# Side-chain replacements in a minibinder against a glycosyl transferase family 28 protein

The target is a glycosyl transferase family 28 C-terminal domain-containing protein from Gammaproteobacteria.

Target sequence, possibly a single domain of the protein: MILLLLGTNPYPFNRLLHAVDEWAKNNDQYIVAQTGHTPTDNVSIECHDFVDYSQIIEWIKQAEIVICQGGFGSIKDCIKYNKSIIAVPRNPEYNECQDSQIELVEALAEEGRIIPLYDVENLHDVIKQAVKFSPPESMISEIPVLVADTINEYIGLASK

Starting binder sequence: MPDRAELREVLKRIPRLILELLESGDPPTGGAAHLAIDLFEVIDTFVKQFAKIFDFEDEDEVRELRDEVHAEFDKDAFRFIRAVRRRR

The two are predicted to dock like this:
Amino acid sequence: MILLLLGTNPYPFNRLLHAVDEWAKNNDQYIVAQTGHTPTDNVSIECHDFVDYSQIIEWIKQAEIVICQGGFGSIKDCIKYNKSIIAVPRNPEYNECQDSQIELVEALAEEGRIIPLYDVENLHDVIKQAVKFSPPESMISEIPVLVADTINEYIGLASK
Amino acid sequence: MPDRAELREVLKRIPRLILELLESGDPPTGGAAHLAIDLFEVIDTFVKQFAKIFDFEDEDEVRELRDEVHAEFDKDAFRFIRAVRRRR
């Protein structure tokens, strides 16, 4: 199964949805899409506009490849489950978002965490790459400890 | 315990403080974007638990809290990522 996550951004992501739908016509692959605010008229892949978070996680766990929009929320869940991720940044020049997502996607690609897709014409080649992609092993993060320490310090100072 | 208004400000401000601390230190192992993703996950989990603990009964209020925290985080995280990448 390939999972497509367009997220809940109010702007439609037609460029990505239509590229994936067209690719699916020629590649006999089971695809499930969470489409949010993106219209699904004349789209033949299985689409769900809004679903519970628990359903998103179940689909992420089942997926062999996740194609997701370049937002923090969508990417964090896929990284958490060590998925092969194709990240597609939304672009304000195409009326896909208010603020560009390209900087996050570029940074994660440089770090070897995800496979970037900037031009949807490359979708087929990037899917072939994603089949072979092994994401880096997660290291134990210091972030939870740092957050806990910072919260404790802040609350302690507020009490004084 | 802080009241609800103080706790909303804590949830929005703590991520900024953490990113500023990380920015002032040595370049992060594993990269700035990965750290920002890790921080986002921890904050998102904390917001969900915060809403339960403080009995936010209104689903709209919980959604508004999460949206506010995420919007502030996005701004701070992009600034952090840019700052770290420029130092390389």

All structures and binding outcomes here are computational predictions, with no experiment behind them.

## 1. I to K at position 14

Replacing I with K at position 14, in the binder's first helix, gives a predicted loss against the starting design, our initial reference. I14 rests against the target's T150 and I151, whereas lysine finds no lasting partner. The binder's I18 also leaves target T150, and its L21 and L22 leave L146. Although binder I81 picks up target F72, a charge in this largely nonpolar patch seems to loosen the helix, and the replacement is dropped.

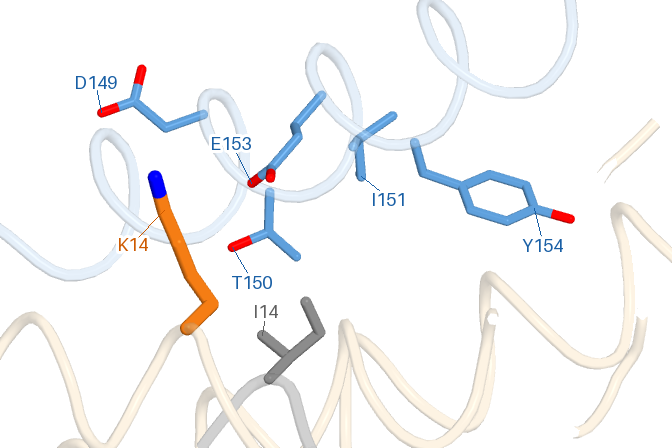
I to K at position 14 near target T150, I151 and Y154, with the old side chain gray, the new one orange and target residues blue. Here and below, any dashes link polar atoms that lie close in one sampled model; the text goes by what most predictions agree on, which may be fewer bonds.

## 2. V to R at position 10

Changing V to R at position 10, a turn earlier in the same helix, is predicted to destabilize the complex severely. Valine lies against the target's Y154. With arginine there is no reliable binding arrangement to inspect, but a long, charged side chain may fit poorly where a compact hydrophobic one sits.

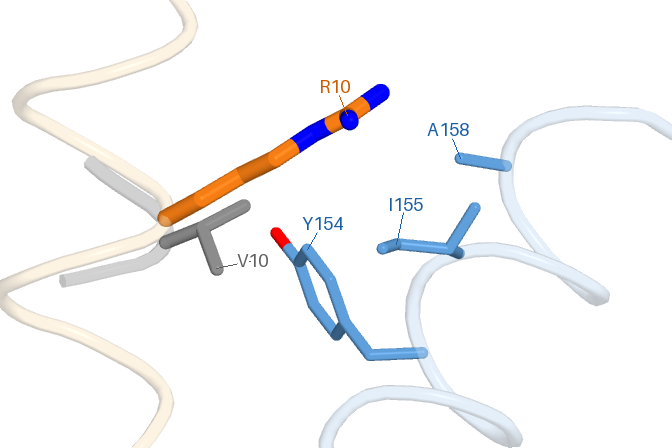
V to R at position 10, overlaid on the reference pose beside target Y154, I155 and A158.

## 3. D to T at position 38

In the binder's second helix, D to T at position 38 brings a large predicted loss. D38 hydrogen-bonds to the target's S141 and nestles against both that serine and I143. The threonine design cannot be placed with confidence. Threonine can form hydrogen bonds too, but its branched shape and neutral hydroxyl are probably poor substitutes for a carboxylate here.

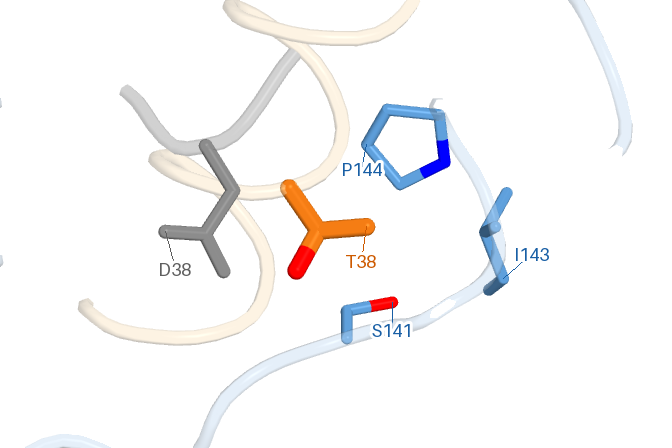
D to T at position 38, with target S141, I143 and P144.

## 4. L to Y at position 39

Next door, L to Y at position 39 is predicted to be strongly destabilizing. Leucine makes a hydrophobic contact with the target's I143, while tyrosine leaves the binder's position uncertain. A rigid ring with a polar tip may be too much for this space.

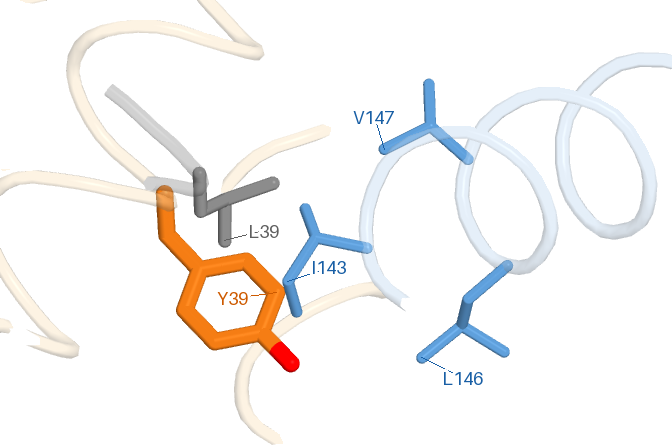
L to Y at position 39, superimposed on the reference pose near target I143, L146 and V147.

## 5. R to L at position 85

A large predicted loss follows from R to L at position 85, in the binder's third helix. R85 forms salt bridges with the target's E106 and E110, on an acidic stretch of helix. Leucine has no charge to offer those glutamates, which plausibly explains why no dependable complex emerges.

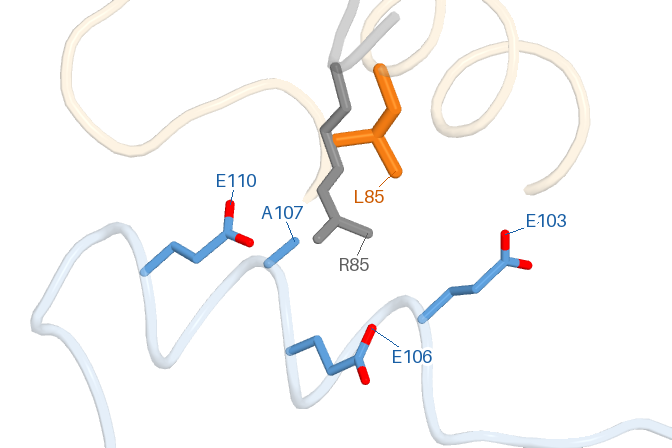
R to L at position 85, overlaid on the reference pose with target E103, E106 and E110.

## 6. R to N at position 13

Back in the first helix, R to N at position 13 is predicted to destabilize the complex sharply. Arginine only brushes the target's Y154, yet the asparagine design has no convincing placement. So light a contact does not explain the result. Asparagine is a weaker helix former than arginine, so the cost could lie within the binder itself.

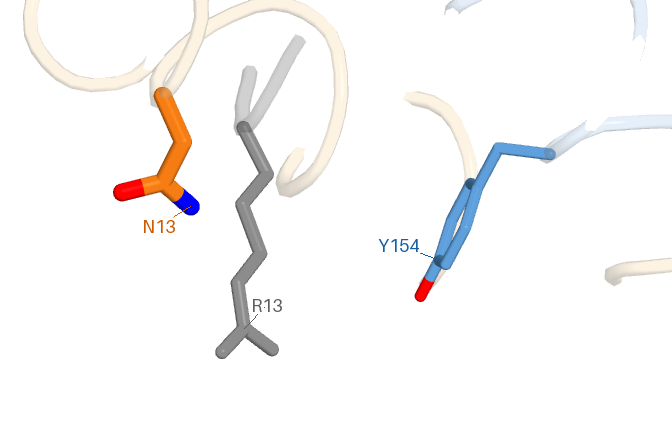
R to N at position 13, next to target Y154.

## 7. R to Y at position 85

Trying R to Y at position 85 produces a large predicted loss. Like leucine, tyrosine cannot reproduce the salt bridges to the target's E106 and E110, and the binding arrangement is again unresolved. Since an aliphatic and an aromatic side chain both fare badly, the missing positive charge is the likeliest common cause. Arginine stays.

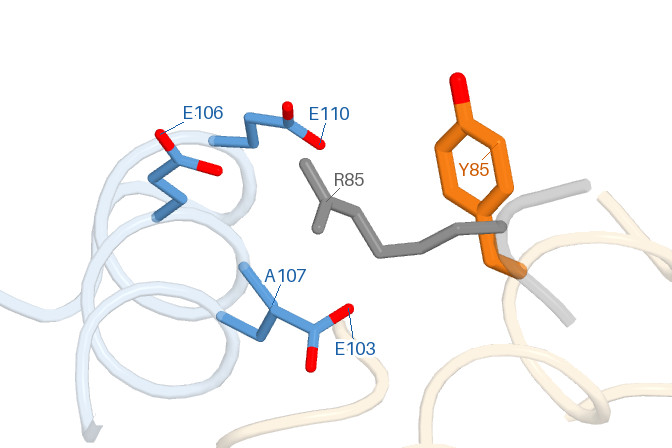
R to Y at position 85, superimposed on the reference pose with target E103, E106 and E110.

## 8. R to S at position 88

At the binder's C terminus, R to S at position 88 leaves predicted stability essentially unchanged. R88 only grazes the target's E110, and serine makes no persistent contact. The binder's D74 also slips off target F72 without evident cost. Unlike R85, this terminal arginine appears to contribute little. The starting design remains the reference.

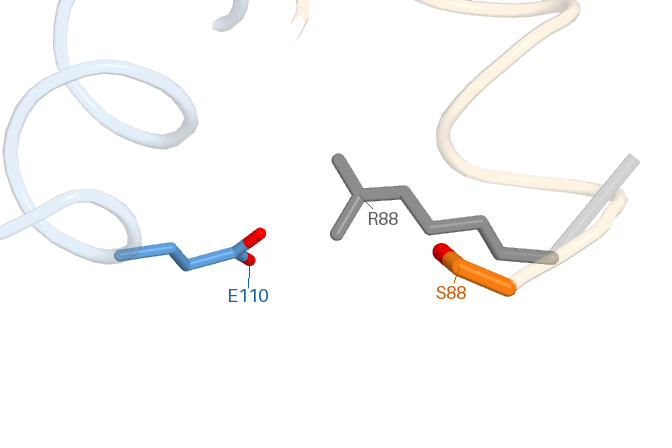
R to S at position 88, beside target E110.

## 9. G to K at position 31

Replacing G with K at position 31, near the start of the second helix, gives a predicted gain. Glycine and lysine both only skim the target's E111, so no new salt bridge at this site accounts for it. Lysine may steady the helix, or add a general attraction to the acidic surface nearby.

Elsewhere, binder F78 reaches target D99, while binder R85 adds a salt bridge to E103 and lies against E106. The binder's E41 loses its salt bridge to target K76 but also escapes the like charge of D77, and binder I37 leaves target I75. This design becomes the reference, so K31 is carried forward.

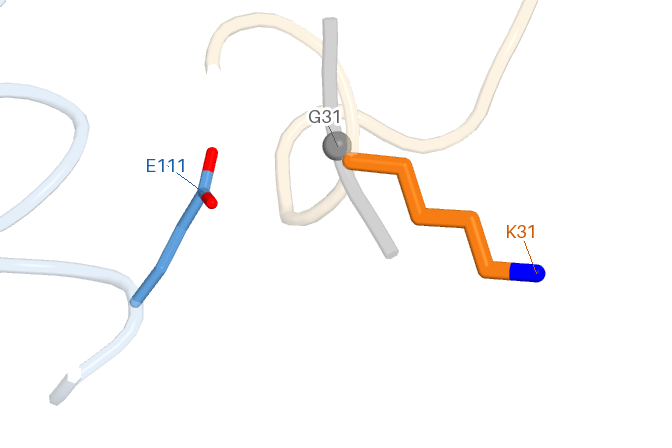
G to K at position 31, near target E111.

## 10. A to R at position 33

On the new reference, A to R at position 33 is predicted to destabilize the complex greatly. A33 tucks against the target's A107 and L108, and its backbone hydrogen-bonds to E111. Arginine yields no trustworthy placement. Its charge might seem a match for E111, but there is probably no room for it where the binder's backbone comes so close.

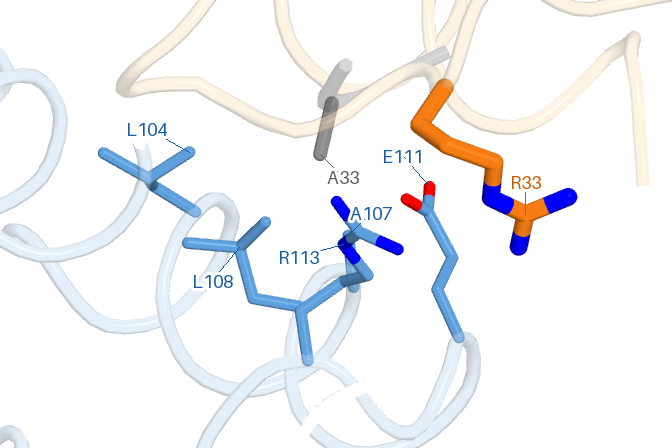
A to R at position 33, overlaid on the reference pose among target A107, L108 and E111.

## 11. F to I at position 40

In the middle of the second helix, F to I at position 40 causes a large predicted loss. The phenylalanine ring covers the target's F72, G73 and K76, whereas isoleucine keeps only K76. The binder shifts: its I14 leaves target T150, and its L22 and D38 leave I143, although its I81 meets F72. Hydrophobicity alone seems insufficient here, and the ring's breadth probably helps hold the binder in register.

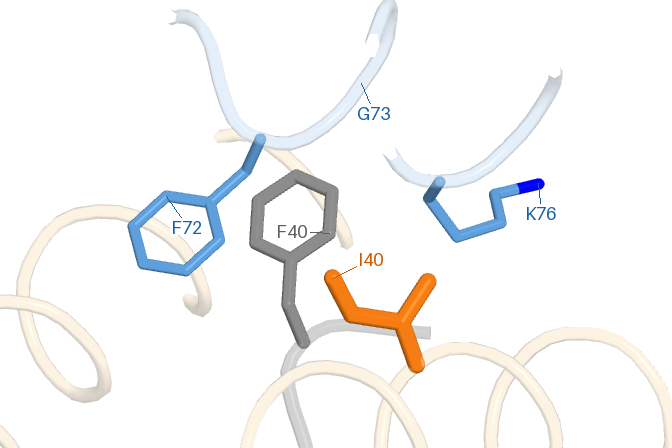
F to I at position 40, with target F72, G73 and K76.

## 12. H to Y at position 34

Changing H to Y at position 34, also in the second helix, is predicted to stabilize the complex substantially. In the reference, histidine makes only glancing contact with the target's E111 and R113. Tyrosine settles against both and reaches L108 too. The larger ring likely fills this site better, covering the leucine and the nonpolar stems of the charged residues.

Binder I81 also gains contact with target F72. The predicted gain comes even though binder I14 loses target T150, and binder A33 loses both A107 and its backbone hydrogen bond to E111. The design with K31 and Y34 is now the reference.

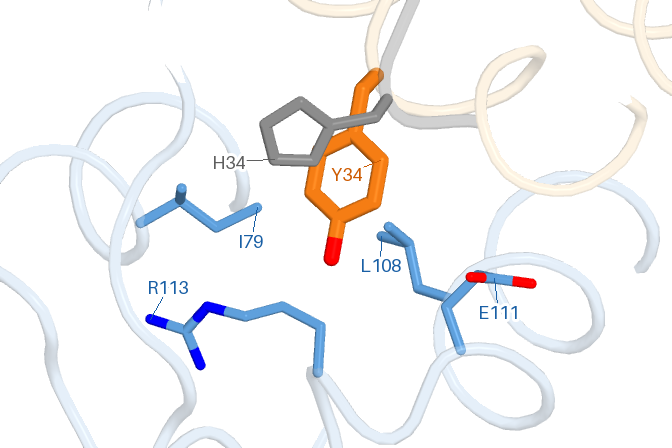
H to Y at position 34, surrounded by target I79, L108, E111 and R113.

## 13. D to E at position 38

With D to E at position 38, predicted stability holds about level. Glutamate preserves the hydrogen bond to the target's S141 and the contact with I143, while resting on P144 instead of the serine. Binder D67 also picks up target P10. Taken with the threonine result, this suggests that the carboxylate matters more than its exact reach. The reference keeps D38.

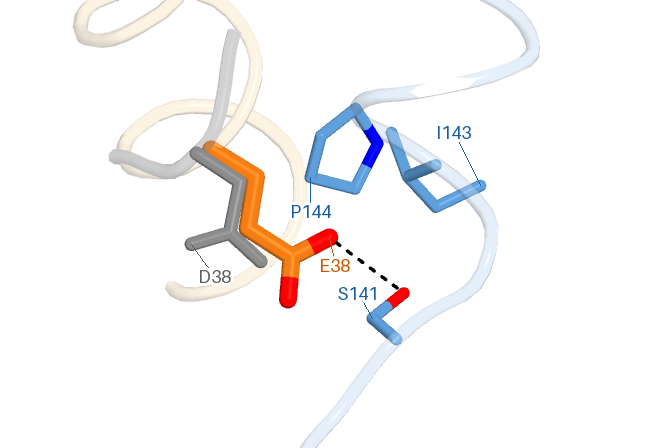
D to E at position 38, with target S141, I143 and P144.

## 14. A to L at position 77

In the third helix, A to L at position 77 leads to a large predicted loss. Alanine sits against the target's F72, which the binder's A36, I37, F40, F73 and F78 also surround. The leucine design has no well-defined bound position, possibly because the extra bulk crowds an already filled pocket.

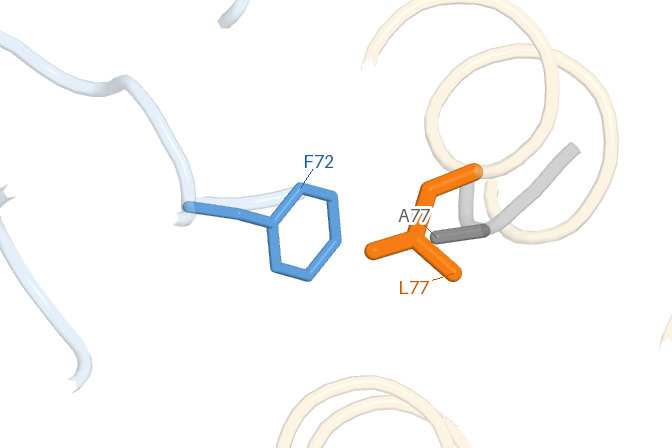
A to L at position 77, superimposed on the reference pose beside target F72.

## 15. A to Y at position 77

Replacing A with Y at position 77 is predicted to destabilize the complex heavily. In principle, tyrosine could stack on the target's F72, which alanine touches, but no credible bound arrangement appears. Both larger side chains fare badly, pointing to a lack of space, and alanine stays.

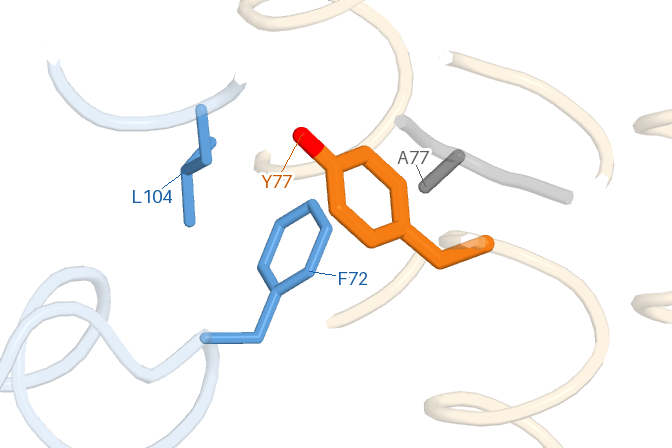
A to Y at position 77, overlaid on the reference pose near target F72 and L104.

## What the predictions favor

The best design overall is design 12, which carries G to K at position 31 and H to Y at position 34. Its interface is modelled with confidence and shows a large predicted gain over the start.

Final binder sequence: MPDRAELREVLKRIPRLILELLESGDPPTGKAAYLAIDLFEVIDTFVKQFAKIFDFEDEDEVRELRDEVHAEFDKDAFRFIRAVRRRR

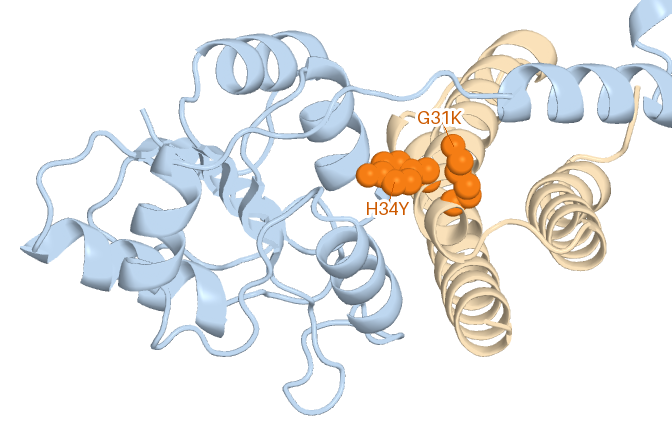
The final complex, with the target pale blue, the binder pale orange and the side chains that differ from the start as orange spheres.

The predictions favor a close hydrophobic fit around the target's F72, with a broad aromatic ring at binder position 40 and a small residue at 77. The binder's A36, I37, F73, F78 and I81 complete that cluster, though they are not tested individually. Near the target's L108, the preferred pairing is a small residue at binder position 33 and tyrosine at 34, with lysine doing better than glycine at 31.

Along the target's I143 to I151, the binder offers nonpolar side chains at 18, 22, 35, 39, 42 and 46, with leucine preferred to tyrosine at 39. The favored polar anchors are a carboxylate at binder position 38, facing target S141, and arginine at 85, which in the final model bridges target E103 and E110.

The predictions argue against bulk at binder positions 33, 39 and 77, a smaller branched residue at 40, and removing the charge at 38 or 85. They also disfavor arginine at 10, asparagine at 13 and lysine at 14, even though those positions make no steady target contact in the final model.